The target was dynein light chain roadblock-type 2 from Sciaridae, a small accessory subunit of the dynein motor. The site centred on an exposed β-strand edge, with helices and hydrophobic surface on either side.

Target sequence: MANKTIREQREYIEECIRLIMQKKDVSDALVIDLNGYPMKSTMSDELTLRHIGLYGQVIDKARFMLTQLDPNDEITFMRIRSKNHEVIITPDDKCIFLVIQNPRSEDRL

The starting design was a 72-residue minibinder: DEFDFLFSENAKLYEFKREELEENGEKFTVYKFYFKNSNGEDVLLVLIASKKGKLPYPAIFQLFLKSLDSNQ

Modelled complex:
């Protein structure tokens, strides 16, 4: 983990995105470093920055809520399901994966 | 819209569930928060959490891939 090269980390992230994009109803994936900068994205730069800004606030709110319930817990996985789509967020070694799923509907266009 | 969940003054938590699970010998807690957004639509927030000494990253990633397939 601490001894991974930058090239090995990038290859790992690219392989992970490849696997993620094969999953059912996945429309996009985004990998963010721990400082909030994009490392890899399937979206346009504008959408990428919009997602980082909005879901950074979601993560902060979720951490606040968790602290009220059990301050010794740390988030390992987060899913937000709304009417039109689902966002899944998981930390990994020195980055965060964010995945957009659009479960079945006619409005997937 | 999922963004209404963050910033809506009318977003209200109407149900909360907490469940402890074990997978591959590791324990974690699942929290489910059920909200109504300003349009009265459901928003579900699921948090999976563990204590210090988090699940190893390969196990976390495998749980993540599995959740993408199930789409609960």
């Amino acid at each position: 983990m601490a001894n991974k090269t930058i090239r090995e980390q990038r290859e790992y992230i690219e392989e992970c995105i490849r696997l993620i994009m094969q999953k059912k109803d996945v429309s996009d994936a985004l990998v963010i470093d721990l400082n909030g900068y994009p490392m890899k994205s399937t979206m346009s730069d504008e959408l990428t920055l919009r997602h980082i800004g909005l879901y950074g606030q979601v993560i902060d709110k979720a951490r606040f809520m968790l602290t009220q319930l059990d301050p010794n817990d740390e988030i390992t996985f987060m899913r937000i399901r709304s009417k039109n789509h689902e966002v899944i967020i998981t930390p990994d070694d020195k980055c965060i994966f964010l995945v957009i799923q659009n479960p079945r509907s006619e409005d997937r266009l | 819209d999922e963004f209404d969940f963050l910033f809506s003054e009318n977003a209200k938590l109407y149900e909360f569930k907490r469940e402890e699970l074990e997978e591959n010998g590791e324990k974690f807690t699942v929290y489910k928060f059920y909200f109504k957004n300003s349009n009265g639509e459901d928003v579900l927030l699921v948090l999976i959490a563990s204590k210090k000494g988090k699940l190893p990253y390969p196990a976390i990633f495998q749980l993540f891939l599995k959740s993408l397939d199930s789409n609960q």

All binding verdicts here, like the structures, came from computation rather than experiment. Each variant was compared with the parent, the best design up to that point, and its replacements were carried forward only where stated. Replacements always refer to the binder.

## Variant 1: Val46Ser + Ile60Met

Val46, in the binder's third strand, paired backbones with target Arg79, while Ile60 in the binder's helix rested on target Thr76. The variant was predicted to bind better and became the parent. Both new residues kept those contacts, and binder Lys52 and Phe64 reached target Asp73 and Ile89, respectively. A subtle resettling may have helped, but neither replacement could be credited alone.

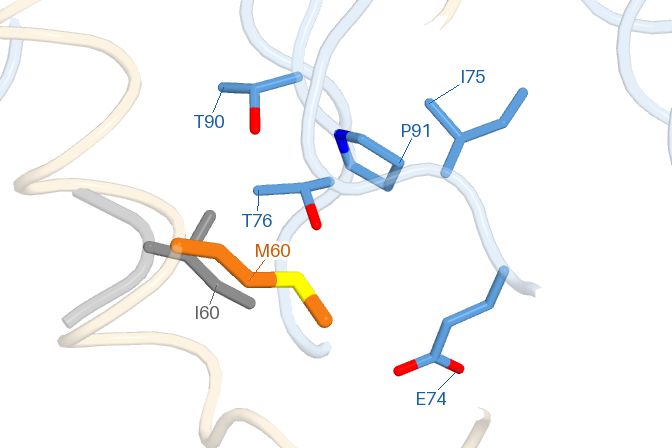
Ile60Met near target Thr76 and Pro91, with the old side chain gray, the new one orange and target residues blue. Dashes in these pictures mark polar contacts in a single prediction; the text follows the consensus of the predictions, so the two can differ.

## Variant 2: Ser46Asn + Ala49Lys

In the third strand, Ser46 paired with target Arg79, and Ala49 sat against target Leu66 and Asp73. Predicted binding was far weaker. Asn46 kept its pairing. Lys49 formed a salt bridge to Asp73 but left Leu66, and binder Ser50 lost its hydrogen bonds to target Glu74 and Thr76. A long, charged side chain probably fitted poorly here and disturbed the strand.

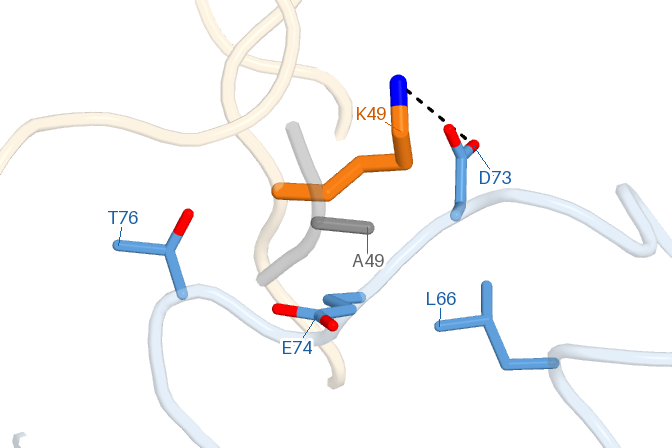
Ala49Lys with target Leu66, Asp73, Glu74 and Thr76.

## Variant 3: Val43Tyr + Ser50Ala

Val43, early in the third strand, only grazed target Ile80 and Arg81. Ser50 paired with target Glu74 and hydrogen-bonded to Thr76. This variant outperformed the parent in silico and replaced it. Tyr43 lay against target Ser82, while Ala50 kept only the backbone pairing. Target Thr76 instead engaged binder Phe28 and the Ile48 backbone. Either the added aromatic surface or this rearrangement could explain the gain.

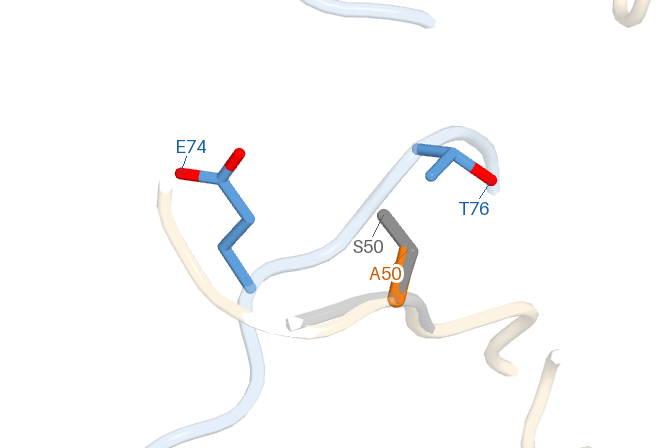
Ser50Ala beside target Glu74 and Thr76.

## Variant 4: Leu55Phe + Asn71Trp

Loop residue Leu55 hardly reached target Glu74 and Thr76. Asn71, ending the helix, hydrogen-bonded to target Arg79, Arg81, Glu86 and Gln101. Predicted binding was essentially unchanged. Phe55 met Thr76, and Trp71 lay on target Phe77 and Arg79. Either new packing offset the lost polar network, or that network contributed little.

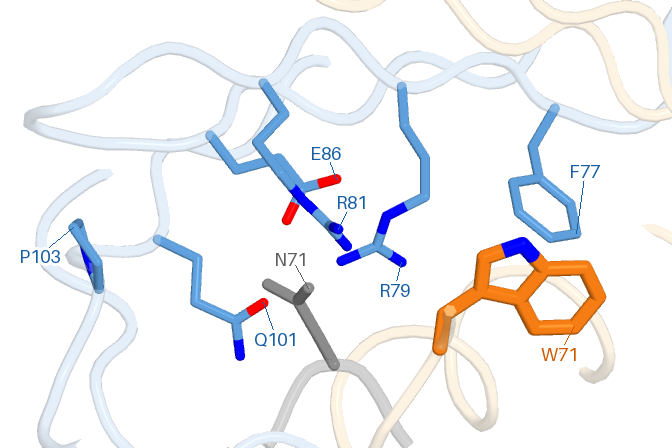
Asn71Trp among target Phe77, Arg79, Arg81, Glu86 and Gln101.

## Variant 5: Leu44Val + Lys51Arg

Leu44 paired backbones with target Arg81. At the strand's far end, Lys51 touched target Asn72 and formed salt bridges with Asp70 and Asp73. The variant roughly matched the parent in silico. Val44 preserved the pairing, and Arg51 retained Asn72 and the Asp73 bridge, suggesting that either positive side chain suited this acidic patch.

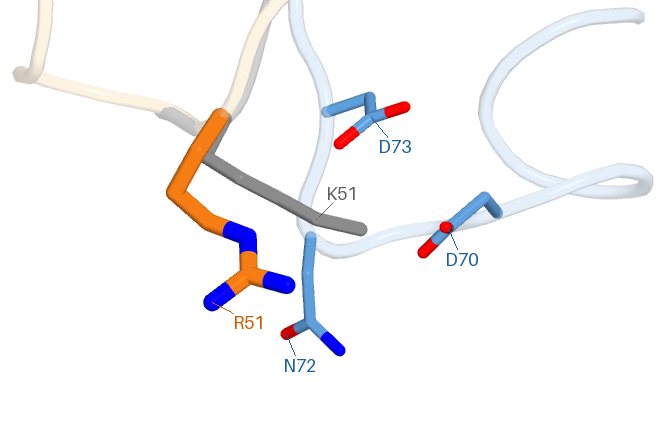
Lys51Arg with target Asp70, Asn72 and Asp73.

## Variant 6: Phe7Ile + Phe64Ala

Phe7, in the N-terminal loop, touched target Leu54, Gln57 and Val58. From the helix, Phe64 filled a pocket of target Ile20, Ile88, Thr90, Phe97 and Val99. The variant was predicted to bind worse. Ile7 kept the same partners, whereas Ala64 reached only target Phe77 and Thr90. Emptying the hydrophobic pocket was the likelier cause.

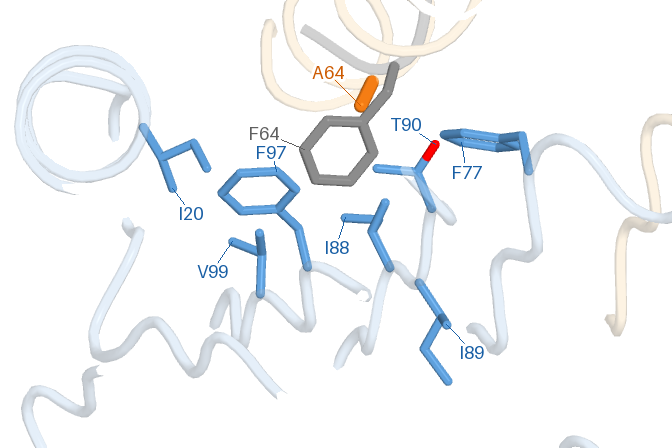
Phe64Ala among target Ile20, Ile88, Thr90, Phe97 and Val99.

## Variant 7: Phe7Tyr + Leu68Phe

Phe7 lay along target Leu54, Gln57 and Val58. Helix residue Leu68 contacted target Lys23, Ile88 and Val99, with a backbone hydrogen bond to Gln101. In silico, the variant underperformed by a wide margin. Tyr7 retained only Leu54. Phe68 added target Val26 but lost the Gln101 bond, and binder Leu65 left target Leu19. The bulkier ring may have unseated the helix, although Tyr7 could also have contributed.

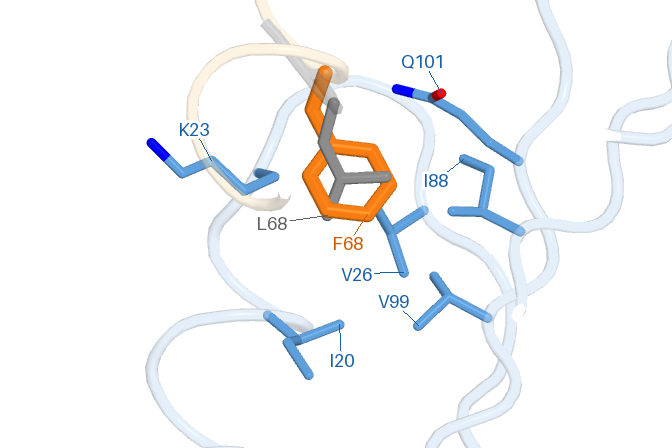
Leu68Phe with target Lys23, Val26, Ile88, Val99 and Gln101.

## Variant 8: Tyr31His + Met60Leu

Tyr31, in the second strand, covered target Leu66 and Leu69 and hydrogen-bonded to Asp73. Met60 spanned target Thr76 and Pro91. Predicted binding weakened. His31 kept Leu69 and bonded to target Asp70 instead, but lost Leu66, while Leu60 lost Pro91. Reduced nonpolar coverage seemed the likely cost, since variants 4 and 5 had shed the Asp73 hydrogen bond without penalty.

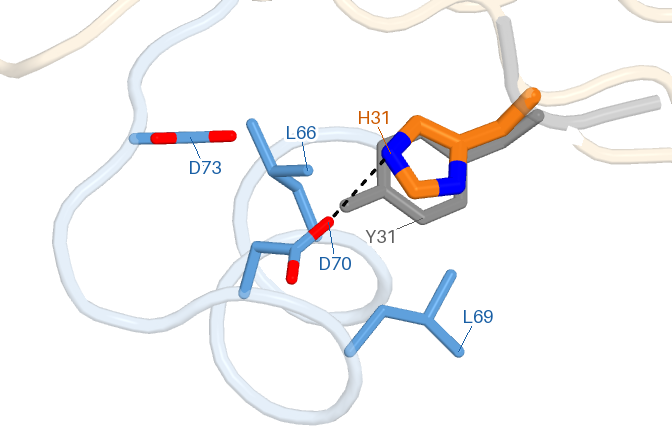
Tyr31His near target Leu66, Leu69, Asp70 and Asp73.

## Variant 9: Ser67Thr + Asn71Gln

On the helix, Ser67 touched target Phe77 and hydrogen-bonded to Arg79, next to the polar network of binder Asn71. The variant was predicted to bind about as well as the parent. Thr67 reproduced the serine's contacts, but Gln71 found no lasting partner. The network therefore looked dispensable, consistent with variant 4.

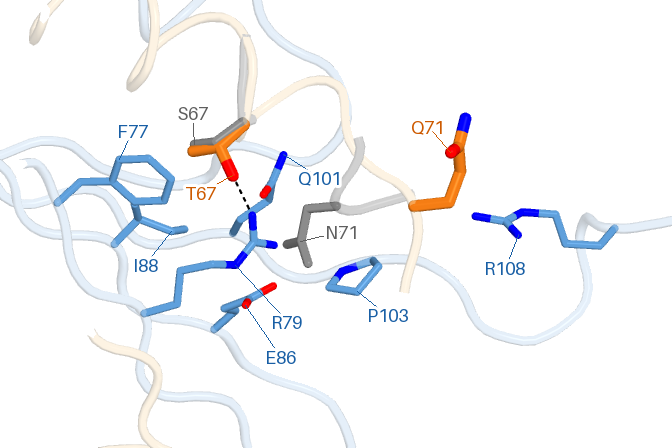
Ser67Thr + Asn71Gln with target Phe77, Arg79, Glu86 and Gln101.

## Variant 10: Tyr43Leu + Ala50Ser

Tyr43 rested on target Ser82, and Ala50 paired with target Glu74. No clear change in predicted binding followed. Leu43 contacted target Ile80, and Ser50 regained its bond to target Thr76. Alanine at 50 thus seemed inessential, at least with leucine at 43.

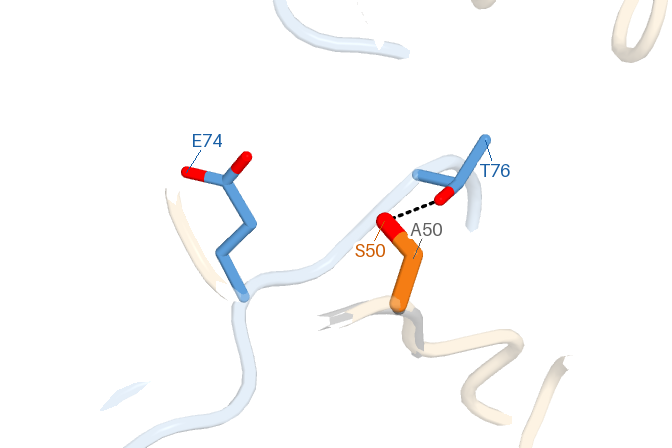
Ala50Ser beside target Glu74 and Thr76.

## Variant 11: Phe7Trp + Arg18His

Phe7 contacted target Leu54, Gln57 and Val58, and Arg18 in the first strand formed a salt bridge with target Asp70. Predicted binding held level. Trp7 kept only Leu54, and His18 made no stable contact, so the bridge appeared optional. Tyr7 had lost the same contacts as Trp7, which pointed further toward Leu68Phe as the problem in variant 7.

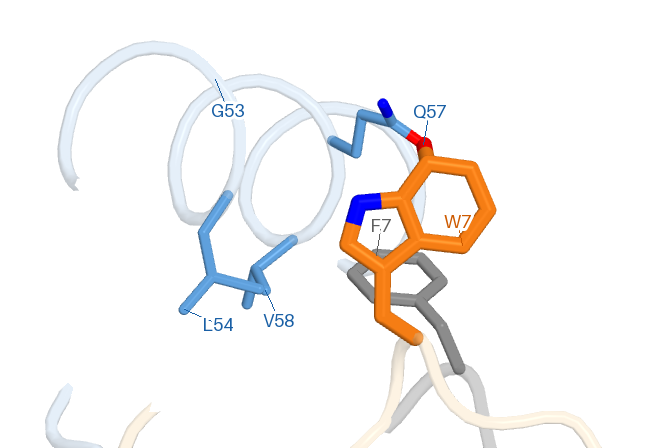
Phe7Trp along target Leu54, Gln57 and Val58.

## Variant 12: Tyr43Gln + Ala50Arg

Tyr43 leaned on target Ser82, while Ala50 met target Glu74 through its backbone. The variant underperformed in silico. Gln43 scarcely touched the target. Arg50 added a Glu74 salt bridge and hydrogen bonds to target Ile75 and Thr76, yet the backbones of binder Ile48 and Gly53 lost bonds to Thr76 and Glu74, respectively. Arginine may have displaced existing interactions, though lost packing at 43 was also a plausible cause.

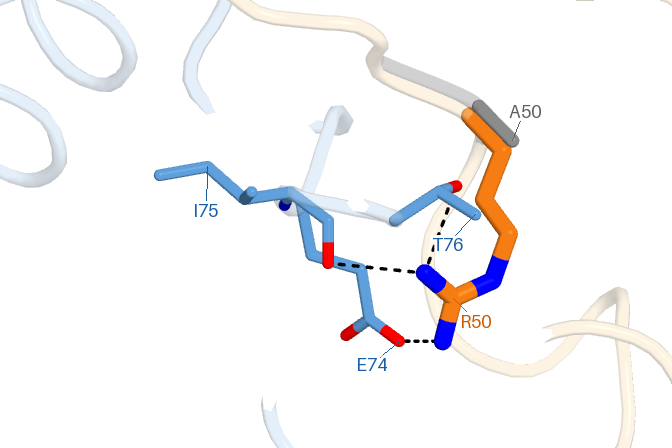
Ala50Arg with target Glu74, Ile75 and Thr76.

## Variant 13: Tyr57Ser + Met60Tyr

Early in the helix, Tyr57 covered target Pro91, Asp92 and Asp93, and Met60 touched target Thr76 and Pro91. Weaker binding was predicted. Ser57 made only a hydrogen bond to Asp93, and Tyr60 engaged target Glu74 and Thr76. Neither covered Pro91, and the new polar contacts apparently did not repay the lost packing.

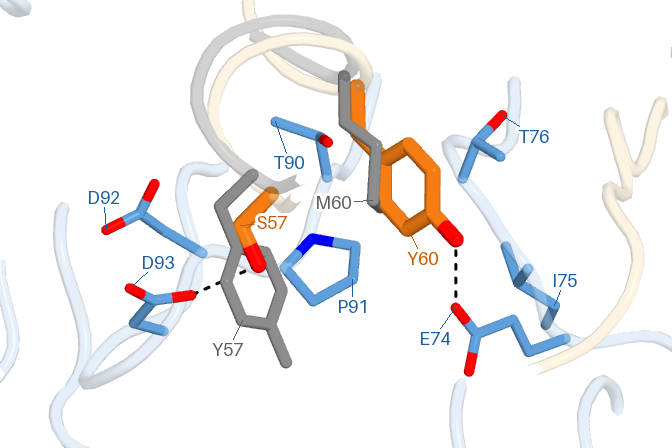
Tyr57Ser + Met60Tyr near target Glu74, Thr76, Pro91 and Asp93.

## Variant 14: Asp42Glu + Phe64Val

Strand residue Asp42 skimmed target Arg81 and Ser82, and Phe64 occupied the target's hydrophobic pocket. This variant was predicted to bind much worse. Glu42 stayed peripheral, while Val64, like Ala64, reached only target Phe77 and Thr90. Hydrophobicity without the ring's size was probably insufficient.

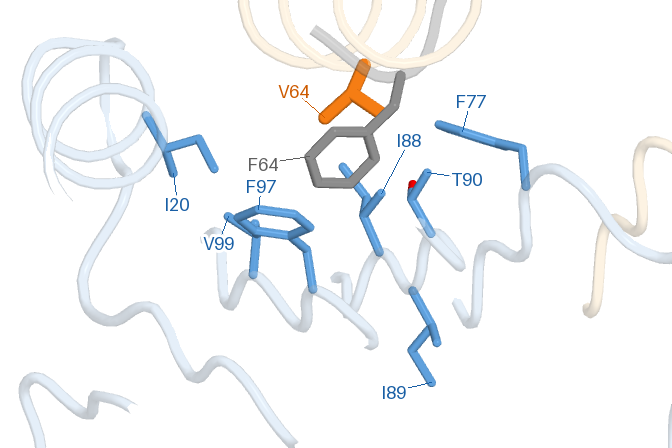
Phe64Val among target Ile20, Phe77, Ile88, Thr90, Phe97 and Val99.

## Variant 15: Ile48Phe + Leu65Glu

Ile48 paired backbones with target Thr76 and Phe77 and touched the latter's side chain. Helix residue Leu65 lay on target Leu19, Ile20 and Lys23. Predicted binding was weaker. Phe48 kept its contacts and added target Arg79, while Glu65 gained a Lys23 salt bridge but lost Ile20. Placing charge on a largely nonpolar patch may have been costly, although crowding by Phe48 was not excluded.

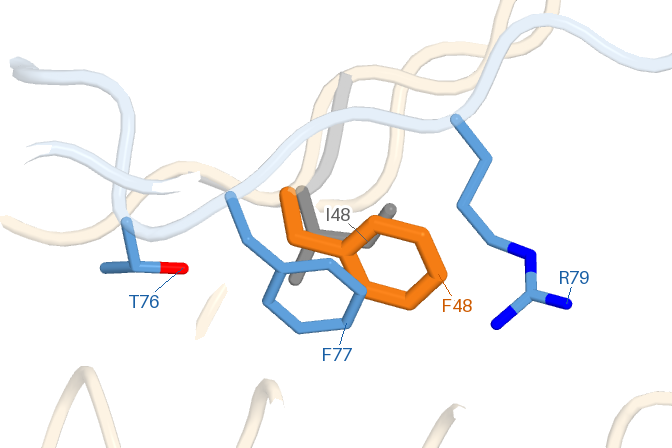
Ile48Phe with target Thr76, Phe77 and Arg79.

## Variant 16: Asp42Glu + Gln72Ile

Asp42 brushed target Arg81 and Ser82, and the terminal Gln72 had only fleeting contact with target Lys24 and Asp25. In silico, variant and parent were comparable. Ile72 reached target Phe77 and Arg79 to no evident benefit. Glu42 again stayed peripheral, and its tolerance here implicated Phe64Val in variant 14.

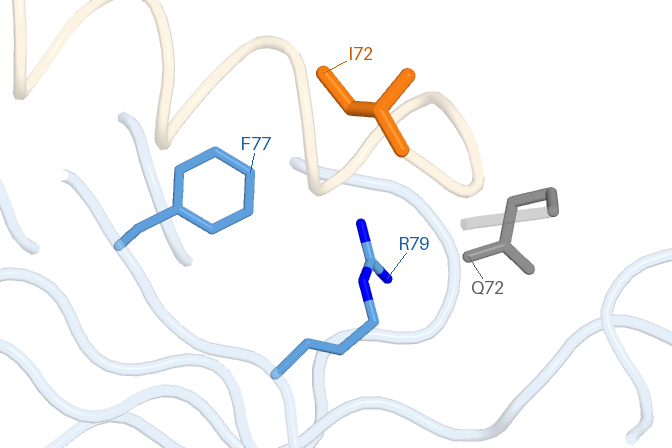
Gln72Ile near target Phe77 and Arg79, with the old binder laid onto the new pose.

## Variant 17: Glu2Ala + Lys51Leu

Glu2, near the N-terminus, touched target His85, and Lys51 bridged to target Asp70 and Asp73. Predicted binding was much weaker. Ala2 left His85. Leu51 kept target Asn72 but lost the salt bridges. Because arginine had been tolerated at 51, removing the positive charge was the likeliest cause, though it was not tested alone.

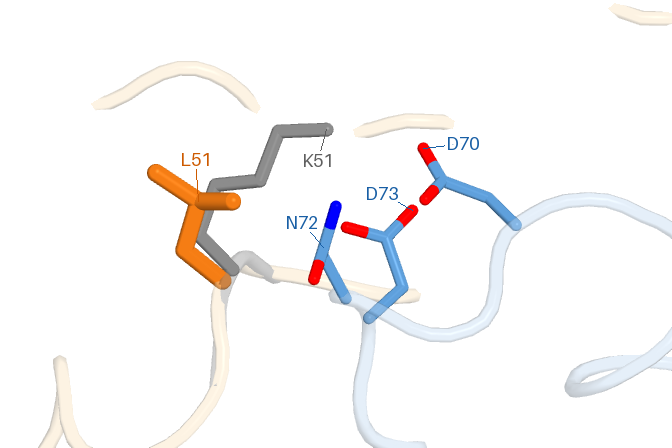
Lys51Leu with target Asp70, Asn72 and Asp73.

## Variant 18: Ala49Val + Tyr57His

Ala49 nestled against target Leu66 and Asp73, and Tyr57 lay over target Pro91 through Asp93. The variant underperformed the parent in silico. The binder shifted on the target, with Val49 adding target Glu74 and His57 moving to target Tyr12 and Cys16. Extra bulk at 49 or the loss of tyrosine packing could have driven the shift.

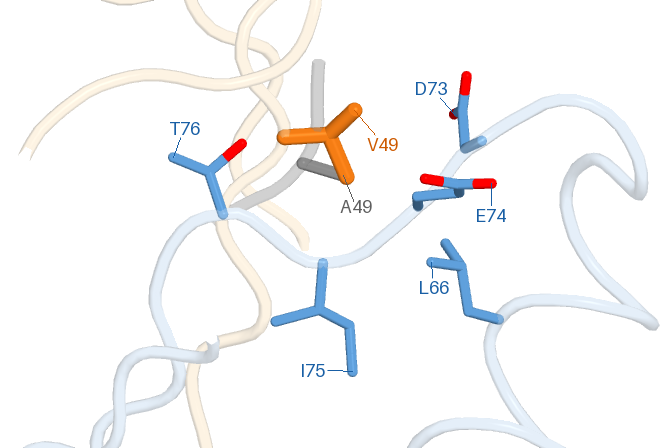
Ala49Val among target Leu66, Asp73, Glu74, Ile75 and Thr76.

## What this target wants from a binder

The best design was variant 3, which carried Val43Tyr + Val46Ser + Ser50Ala + Ile60Met and was predicted to bind better than the start.

Final sequence: DEFDFLFSENAKLYEFKREELEENGEKFTVYKFYFKNSNGEDYLLSLIAAKKGKLPYPAMFQLFLKSLDSNQ

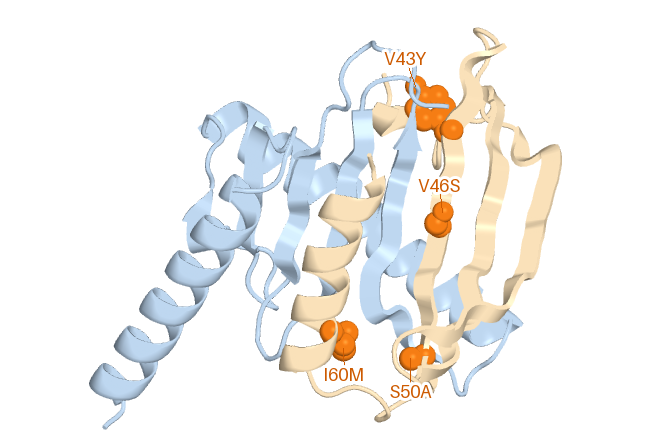
The final complex, with the target pale blue, the binder pale orange and side chains that differ from the start as orange spheres.

The predictions favored a binder strand paired along target Glu74 to Arg81, with a helix covering the neighbouring hydrophobic surface. Because replacements came in pairs, the preferences at single positions remained inferences. The best supported were a large aromatic at binder position 64 and a positive charge at 51, facing target Asp73. The predictions also favored a small alanine at binder position 49, leucines at 65 and 68, tyrosine at 31 over target Leu66, and Tyr57 and Met60 over target Pro91.

Binder positions 18, 42, 44, 55, 67, 71 and 72 tolerated the replacements tried. The changes to avoid, on these predictions, were shrinking 64, neutralizing 51 and enlarging 49 or 68. New salt bridges from 49, 50 and 65 each came with lost packing or backbone bonds and weaker predicted binding.